# Side-chain substitutions in a minibinder against a heme iron utilization protein

The target is a bacterial heme iron utilization protein.

Target sequence: MSQLSDFTIEEKTRMIEHMNDDHSDACLLYVQHYGEHIDAVNAKMINITRVQMDIEAVRSDGDVFNYTYEFEAPLKSVEHAAKHLAEMVYSVTDNKQL

Starting binder: MSRRRRERVARRLIELLEEAAEFMERRNPEFSRELRRALRAARRGEMSERDIREILKEILIEAFAKSFLGEGPKMAKKIIRKALRIGRLMN

Structure prediction before any mutation:
């Protein structure tokens, strides 16, 4: 089924840096909403593959933990990853960001 | 929504749709055509609040993707900010 190799180091670096530099609020939302860790107060992406992303988060008491979100289907490309990550933020909630 | 607020939303939406359609013209031509249809509807006052929220969401997703991919990231981020501002005005 999946004969597609993982994202290259350059692709992973770009995705991780972009999410942490420009979308840290989204990283926190993934942990709070999908991970049900409402007590998380900071988060950053630390890895992404075609099948999962790993996020390091911090609780209000200072505890640091990792959260892994498993994608429902493998990411086909960097473009697919970008759209899926955006959909996870903008399609999920009736929040005031939209 | 008050009449003044509806008028502000409509004006900002038209400006956003023009800018986003131009930005997407070479980057996602099918989406650019959709935005220009929405632009015509917006100019005629034919977009409901639901229609506006749906097109704003699509704009946000596509602009986020273009920024993420490095395809005009400065303009894409501007488009995101404008779309979010309109959403706030509607709330």
């Amino acid at each position: 089924m999946s004969q597609l190799s993982d994202f290259t180091i350059e692709e992973k670096t770009r995705m991780i840096e972009h999410m942490n530099d420009d979308h840290s609020d989204a990283c926190l939302l993934y942990v709070q909403h999908y991970g049900e860790h409402i007590d998380a107060v900071n988060a950053k992406m630390i890895n992404i593959t075609r099948v999962q992303m790993d996020i390091e988060a911090v609780r209000s008491d200072g505890d640091v933990f990792n959260y892994t979100y498993e994608f429902e289907a493998p990411l086909k490309s960097v473009e697919h990853a970008a759209k899926h990550l955006a959909e996870m933020v903008y399609s999920v909630t009736d929040n005031k960001q939209l | 929504m008050s009449r003044r607020r509806r008028e502000r939303v409509a004006r900002r939406l038209i400006e956003l749709l023009e800018e986003a359609a131009e930005f997407m013209e070479r980057r996602n031509p099918e989406f650019s055509r959709e935005l220009r249809r929405a632009l015509r509807a917006a100019r005629r006052g034919e977009m409901s609040e639901r229609d506006i929220r749906e097109i704003l969401k699509e704009i946000l997703i596509e602009a986020f993707a273009k920024s993420f991919l490095g395809e005009g990231p400065k303009m894409a981020k501007k488009i995101i900010r404008k779309a979010l501002r309109i959403g706030r005005l509607m709330n």

Every structure and every change in binding described here is a computed prediction, and none has been measured.

## 1. Leu60→Ile/Met75→Glu

Leu60→Ile/Met75→Glu ranks worse than the starting binder, which remains the incumbent. Leu60, on the binder's third helix, rests against target Tyr90 and Leu98, whereas isoleucine reaches only Tyr90. Position 75, on helix 4, has no stable contact either way, but nearby binder Lys77 loses its salt bridge to target Asp22, and binder Phe68 loses target Val78. Thinner packing may contribute, though either substitution could be responsible.

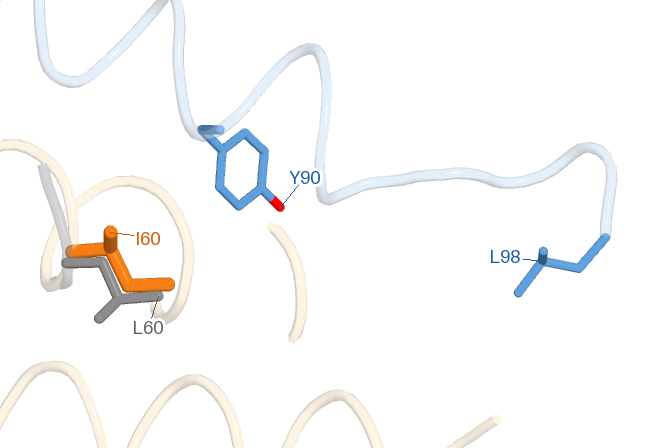
Leu60→Ile beside target Tyr90 and Leu98, with the old side chain in gray, the new one in orange and target residues in blue. Only one of the repeated predictions is pictured each time, with dashes for its possible hydrogen bonds; the text goes by what most predictions agree on, which may be fewer bonds.

## 2. Ile61→Glu/Leu84→Val

With Ile61→Glu/Leu84→Val, predicted binding is far weaker, and the binder cannot be placed reliably. In the incumbent, Ile61 on helix 3 lies against target Ala86 and Glu87, while Leu84 on helix 4 meets target Gln97. Glutamate at 61 would replace a hydrophobic contact with a negative charge next to another carboxylate. That repulsion is a plausible cause, although the shorter valine may also matter.

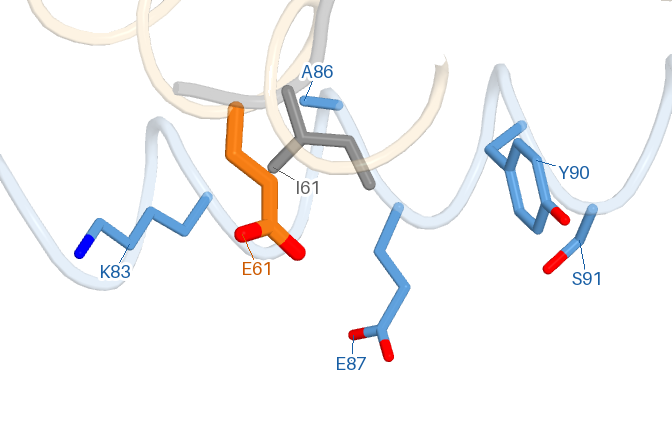
Ile61→Glu with target Lys83, Ala86, Glu87, Tyr90 and Ser91.

## 3. Glu62→Gln/Arg88→Val

Glu62→Gln/Arg88→Val scores far below the incumbent and yields no dependable complex. Binder Glu62, on helix 3, forms a salt bridge with target Lys83, and glutamine keeps the shape but lacks the charge. Binder Arg88, on helix 4, only grazes target Lys96, but valine is a poorer helix former than arginine. The cost could therefore lie in electrostatics, in the binder's own fold, or in both.

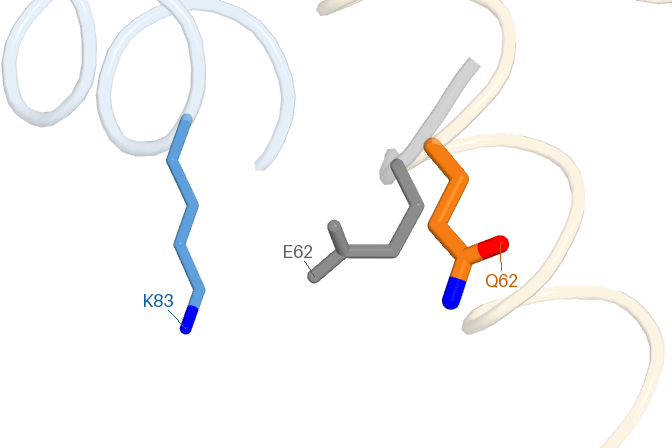
Glu62→Gln next to target Lys83.

## 4. Lys57→Trp/Leu84→Trp

Lys57→Trp/Leu84→Trp is expected to reduce affinity. On helix 3, Trp57 keeps the lysine's contact with target Tyr90 and adds the target's Ser91 and Leu98. Binder position 84 trades target Gln97 for Tyr90 and Thr93, while binder Phe68 slips off target Val78. The broader contacts do not explain the decline, though two bulky indoles may be awkward to fit around the same tyrosine.

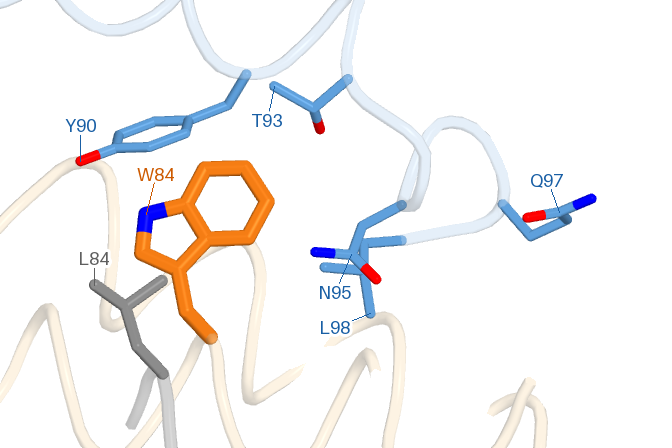
Leu84→Trp among target Tyr90, Thr93, Asn95, Gln97 and Leu98.

## 5. Glu62→Tyr/Leu69→Phe

The Glu62→Tyr/Leu69→Phe variant ranks far worse, with no trustworthy binding geometry. Tyrosine cannot reproduce the salt bridge from binder Glu62 to target Lys83. Binder Leu69, late in helix 3, sits against target Val78 and Glu79, where a rigid phenyl ring may fit less easily. Without a reliable complex, these explanations remain guesses.

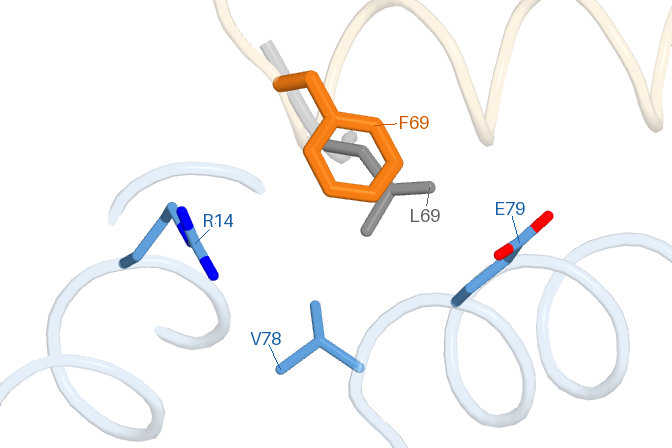
Leu69→Phe near target Arg14, Val78 and Glu79.

## 6. Lys57→Glu/Phe68→Gln

Lys57→Glu/Phe68→Gln makes predicted binding much weaker and leaves the binder's placement uncertain. In the incumbent, Phe68 on helix 3 nestles among target Met15, Met19, Val78, Ala82 and Leu85. A polar amide is a poor match for such a hydrophobic surface, so losing the ring is the likelier cause. The charge reversal at binder position 57, beside target Tyr90, cannot be cleared of blame.

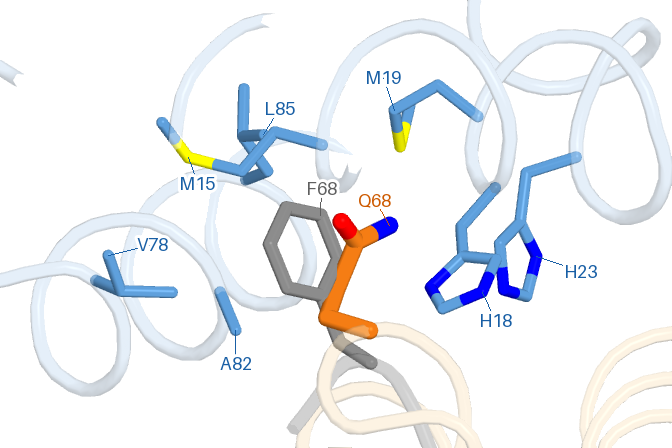
Phe68→Gln with target residues including Met15, Met19, Val78, Ala82 and Leu85.

## 7. Glu62→Asp/Leu84→Thr

Glu62→Asp/Leu84→Thr scores above the starting binder, so both substitutions carry forward in a new incumbent. Neither smaller side chain holds a stable contact: the salt bridge to target Lys83 and the packing against target Gln97 both disappear. Meanwhile binder Ala65 and Leu69 gain target Ala82, and binder Phe68 gives up target Val78. Trimming the side chains may let helix 3 settle nearer Ala82, but the edited positions' own contacts do not explain the gain.

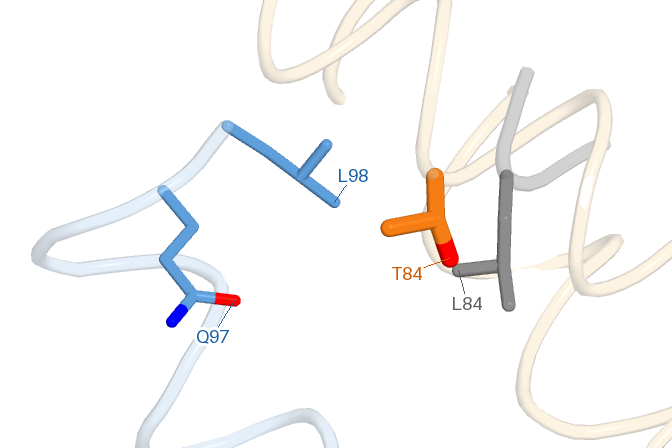
Leu84→Thr beside target Gln97 and Leu98.

## 8. Leu60→Ile/Thr84→Leu

Against the new incumbent, Leu60→Ile/Thr84→Leu ranks far worse. Binder position 60 still touches target Tyr90, and the restored Leu84 finds target Thr93, where threonine had no steady partner. Elsewhere, binder Phe64 loses target Tyr90 and binder Leu69 loses target Glu79, while binder Phe68 picks up target Ala81. This suggests that helix 3 sits less well, although the changes look modest for so large a drop.

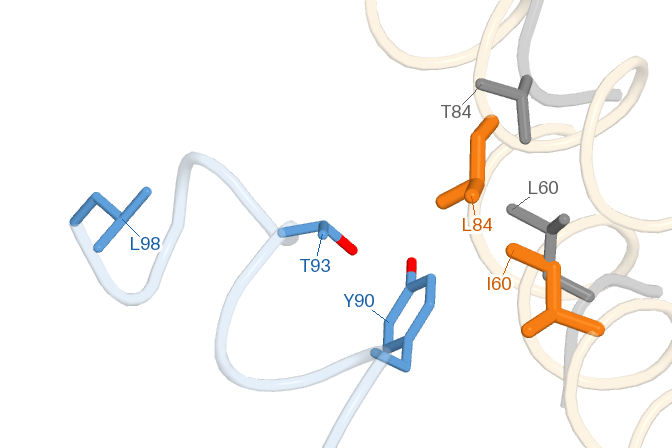
Leu60→Ile/Thr84→Leu with target Tyr90, Thr93 and Leu98.

## 9. Leu60→Ile/Leu69→Val

Leu60→Ile/Leu69→Val is expected to reduce affinity sharply, and no convincing complex emerges. The incumbent's two leucines hold separate parts of the site, Leu60 at target Tyr90 and Leu69 at target Val78, Glu79 and Ala82. Both replacements branch at the beta carbon, which restricts their conformations in a helix, and valine also has less reach. Together they may loosen both holds.

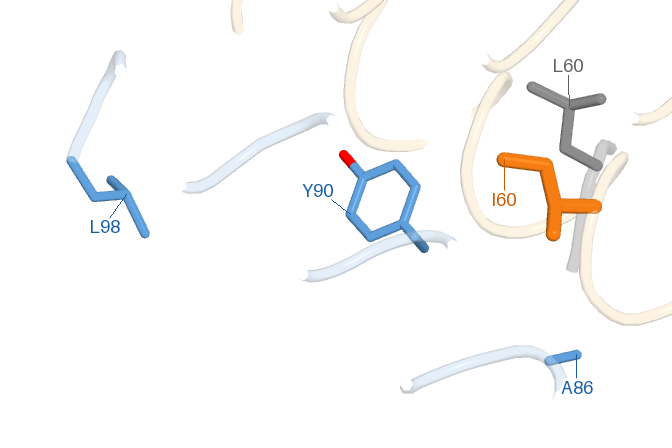
Leu60→Ile near target Ala86, Tyr90 and Leu98.

## 10. Ala65→Thr/Asn91→Ile

Ala65→Thr/Asn91→Ile scores far below the incumbent, and the binder moves on the target. Ala65 on helix 3 fits against target Ala82 and Lys83, but threonine retains only Ala82. The binder's terminal Asn91 merely brushes target Lys96, Gln97 and Leu98, whereas isoleucine settles on target His33 and Val92.

Salt bridges appear from binder Lys57 to target Asp94 and from binder Arg81 to target Asp22. However, binder Glu54 approaches the like-charged Asp94, and binder Leu69 leaves target Ala82. Extra bulk at 65 or a hydrophobic terminus may drive the shift, and the new salt bridges evidently do not compensate.

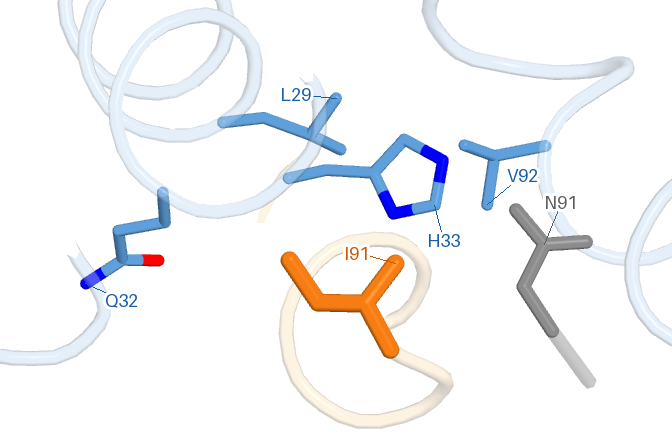
Asn91→Ile, with the old binder overlaid on the new pose, near target Leu29, Gln32, His33 and Val92.

## 11. Leu56→Phe/Leu69→Val

For Leu56→Phe/Leu69→Val, predicted binding is far weaker and the docking is unresolved. Binder Leu56, on helix 3, leans on target Leu98, a loop residue that would now face a larger ring. Valine at binder position 69 may be too short to span target Val78, Glu79 and Ala82. It also features in variant 9, which raises suspicion without isolating its effect.

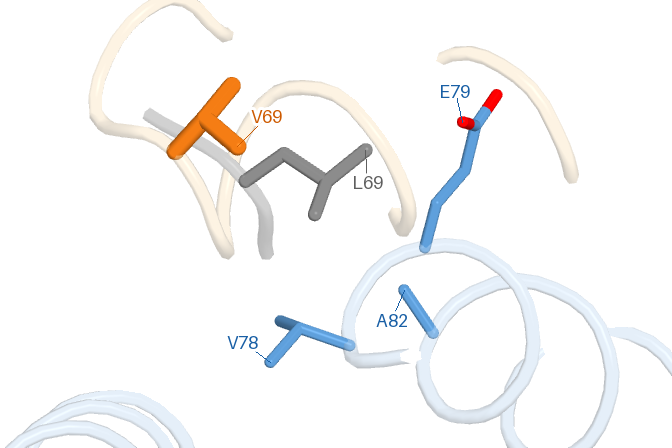
Leu69→Val with target Val78, Glu79 and Ala82.

## 12. Phe68→Tyr/Lys77→Ser

Phe68→Tyr/Lys77→Ser ranks far worse and gives no reliable bound structure. The incumbent's Phe68 contacts target Met15, His18, Met19, Ala82 and Leu85, and its backbone hydrogen-bonds to that histidine. Tyrosine would push a hydroxyl into this largely nonpolar pocket, probably at a desolvation cost. Serine at 77 also removes the charge that links binder helix 4 to target Asp22.

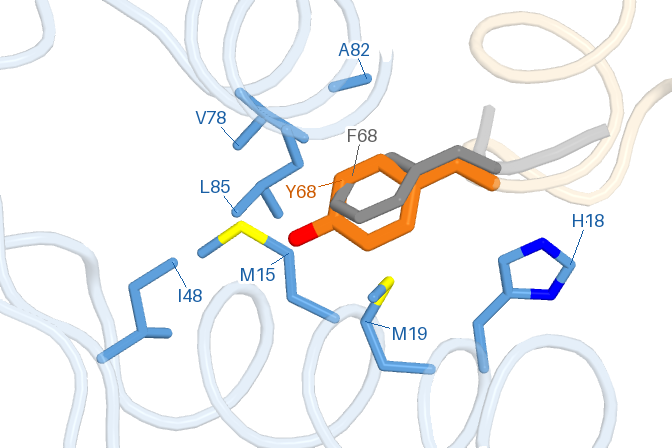
Phe68→Tyr among target residues including Met15, His18, Met19, Ala82 and Leu85.

## 13. Leu69→Tyr/Gly87→Asp

The Leu69→Tyr/Gly87→Asp variant scores below the incumbent. Binder Tyr69 stays against target Glu79 and hydrogen-bonds to its backbone, but loses the leucine's contacts with target Val78 and Ala82. The binder backbone at 68 and 69 gains hydrogen bonds to target Arg14. On helix 4, Gly87 skims target Leu98, while aspartate finds no lasting partner. The polar gains may not repay the lost hydrophobic packing.

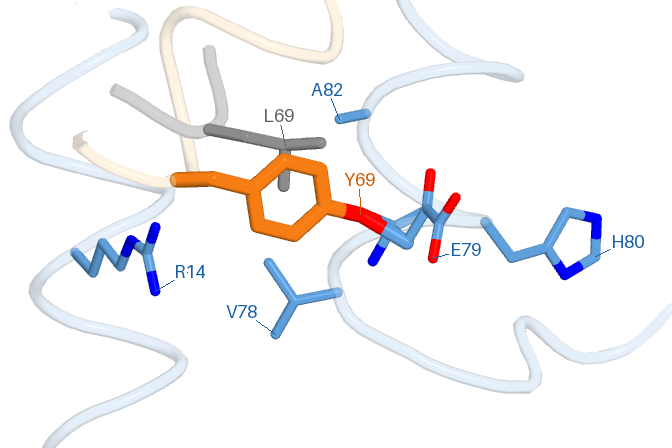
Leu69→Tyr with target Arg14, Val78, Glu79, His80 and Ala82.

## 14. Phe64→Glu/Ala65→Asn

Phe64→Glu/Ala65→Asn is expected to reduce affinity greatly, leaving no credible placement. Binder Phe64, on helix 3, covers target Met19, His23, Leu85, Ala86, Val89 and Tyr90, so glutamate would put a carboxylate on a mostly hydrophobic patch. Asparagine adds polar bulk where binder Ala65 fits against target Ala82 and Lys83. Either change could disrupt the middle of the interface.

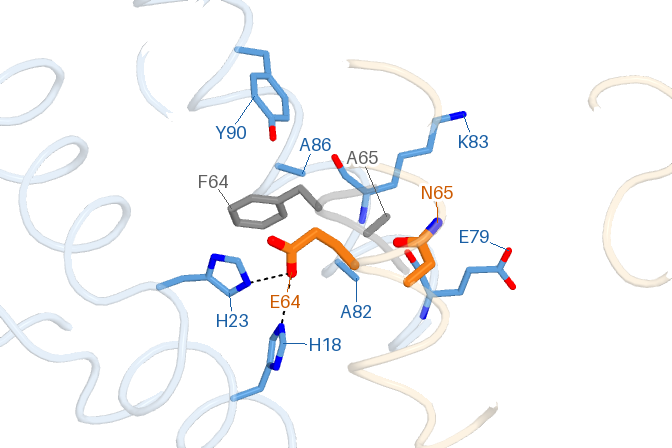
Phe64→Glu/Ala65→Asn with target residues including His23, Ala82, Lys83, Ala86 and Tyr90.

## 15. Arg53→Val/Phe68→Met

Arg53→Val/Phe68→Met scores far below the incumbent, with no well-defined complex. Binder Arg53, on helix 3, lies along target Leu98, which valine may not reach. Methionine keeps binder position 68 hydrophobic but offers no flat, rigid ring to the pocket around target Met19 and Leu85. Hydrophobicity alone may be insufficient there, though the change at 53 clouds that reading.

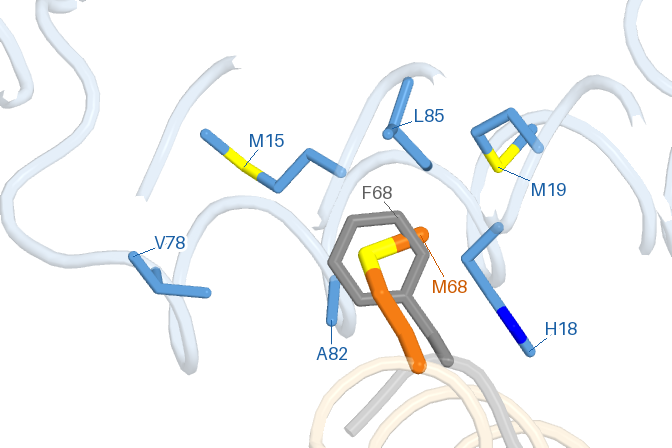
Phe68→Met among target Met15, His18, Met19, Val78, Ala82 and Leu85.

## 16. Leu60→Phe/Phe68→Gln

Leu60→Phe/Phe68→Gln gives much weaker predicted binding, and the bound arrangement cannot be trusted. Phenylalanine enlarges the binder side chain facing target Tyr90, while glutamine takes the ring away from target Met15, Met19 and Leu85. Variant 6 fares the same way with a different partner substitution, which points toward Gln68 as the shared problem.

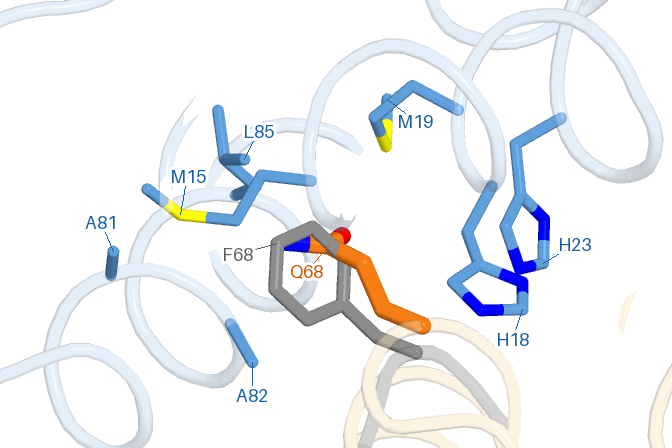
Phe68→Gln near target residues including Met15, His18, Met19, Ala82 and Leu85.

## 17. Leu60→Ile/Phe64→Arg

Leu60→Ile/Phe64→Arg ranks far better and becomes the incumbent. Binder Arg64 keeps the phenylalanine's contacts with target Ala86 and Val89, gives up the target's Met19, His23, Leu85 and Tyr90, and forms a salt bridge with target Asp94. Binder Ile60 retains target Tyr90 and also touches Asp94.

Elsewhere, binder Asp62 pairs with target Lys83, and the backbone of binder Ser67 hydrogen-bonds to target His23. Binder Phe68 exchanges target Met15 for His23, and binder Lys77 loses its bridge to target Asp22.

Arginine plausibly suits this spot because its aliphatic stem covers nonpolar surface while its tip reaches an acid that would repel the glutamate of variant 14. Ile60 otherwise appears only in variants that rank worse, but neither substitution is tested alone, so the gain belongs to the pair.

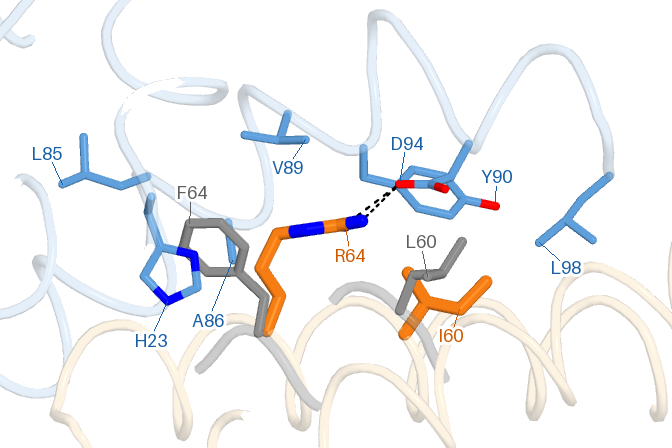
Leu60→Ile/Phe64→Arg with target residues including His23, Ala86, Val89, Tyr90 and Asp94.

## What this target wants from a binder

The best design overall is variant 17, which carries Leu60→Ile/Glu62→Asp/Phe64→Arg/Leu84→Thr. It ranks far better than the starting binder and has a confidently predicted interface.

Final binder: MSRRRRERVARRLIELLEEAAEFMERRNPEFSRELRRALRAARRGEMSERDIREILKEIIIDARAKSFLGEGPKMAKKIIRKATRIGRLMN

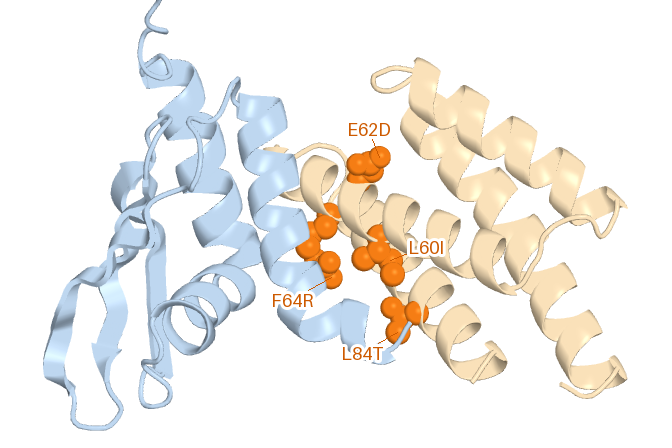
The whole final complex, with the target in pale blue, the binder in pale orange and the side chains that differ from the start as orange spheres.

The predictions favor an interface carried by binder helix 3, with Phe68 in the pocket formed by target Met19, His23, Ala26, Ala82, Leu85 and Ala86. Beside it, they favor a small Ala65 against target Ala82 and Lys83, and Leu69 against target Glu79 and Ala82. Further along, binder Lys57, Ile60 and Ile61 lay aliphatic surface around target Tyr90, and binder Leu56 covers target Leu98.

Around that packing they favor complementary charges, pairing binder Arg64, Asp62 and Glu71 with target Asp94, Lys83 and Arg14, respectively. Binder Ser67 hydrogen-bonds to target His23, and binder Arg53 to the backbone of target Leu98. Helix 4 plays a smaller part, with a compact Thr84 and a hydrogen-bonding Arg88 meeting target Gln97.

Because all substitutions come in pairs, the cautions are inferences. The predictions disfavor variants that replace binder Phe68, even with tyrosine or methionine, and those that enlarge Ala65, swap Leu69 for valine or an aromatic, remove the negative charge at 62, or put glutamate at 57, 61 or 64. Added contacts alone are a poor guide: the favored designs keep the hydrophobic anchor at 68, and the best one matches charges around it.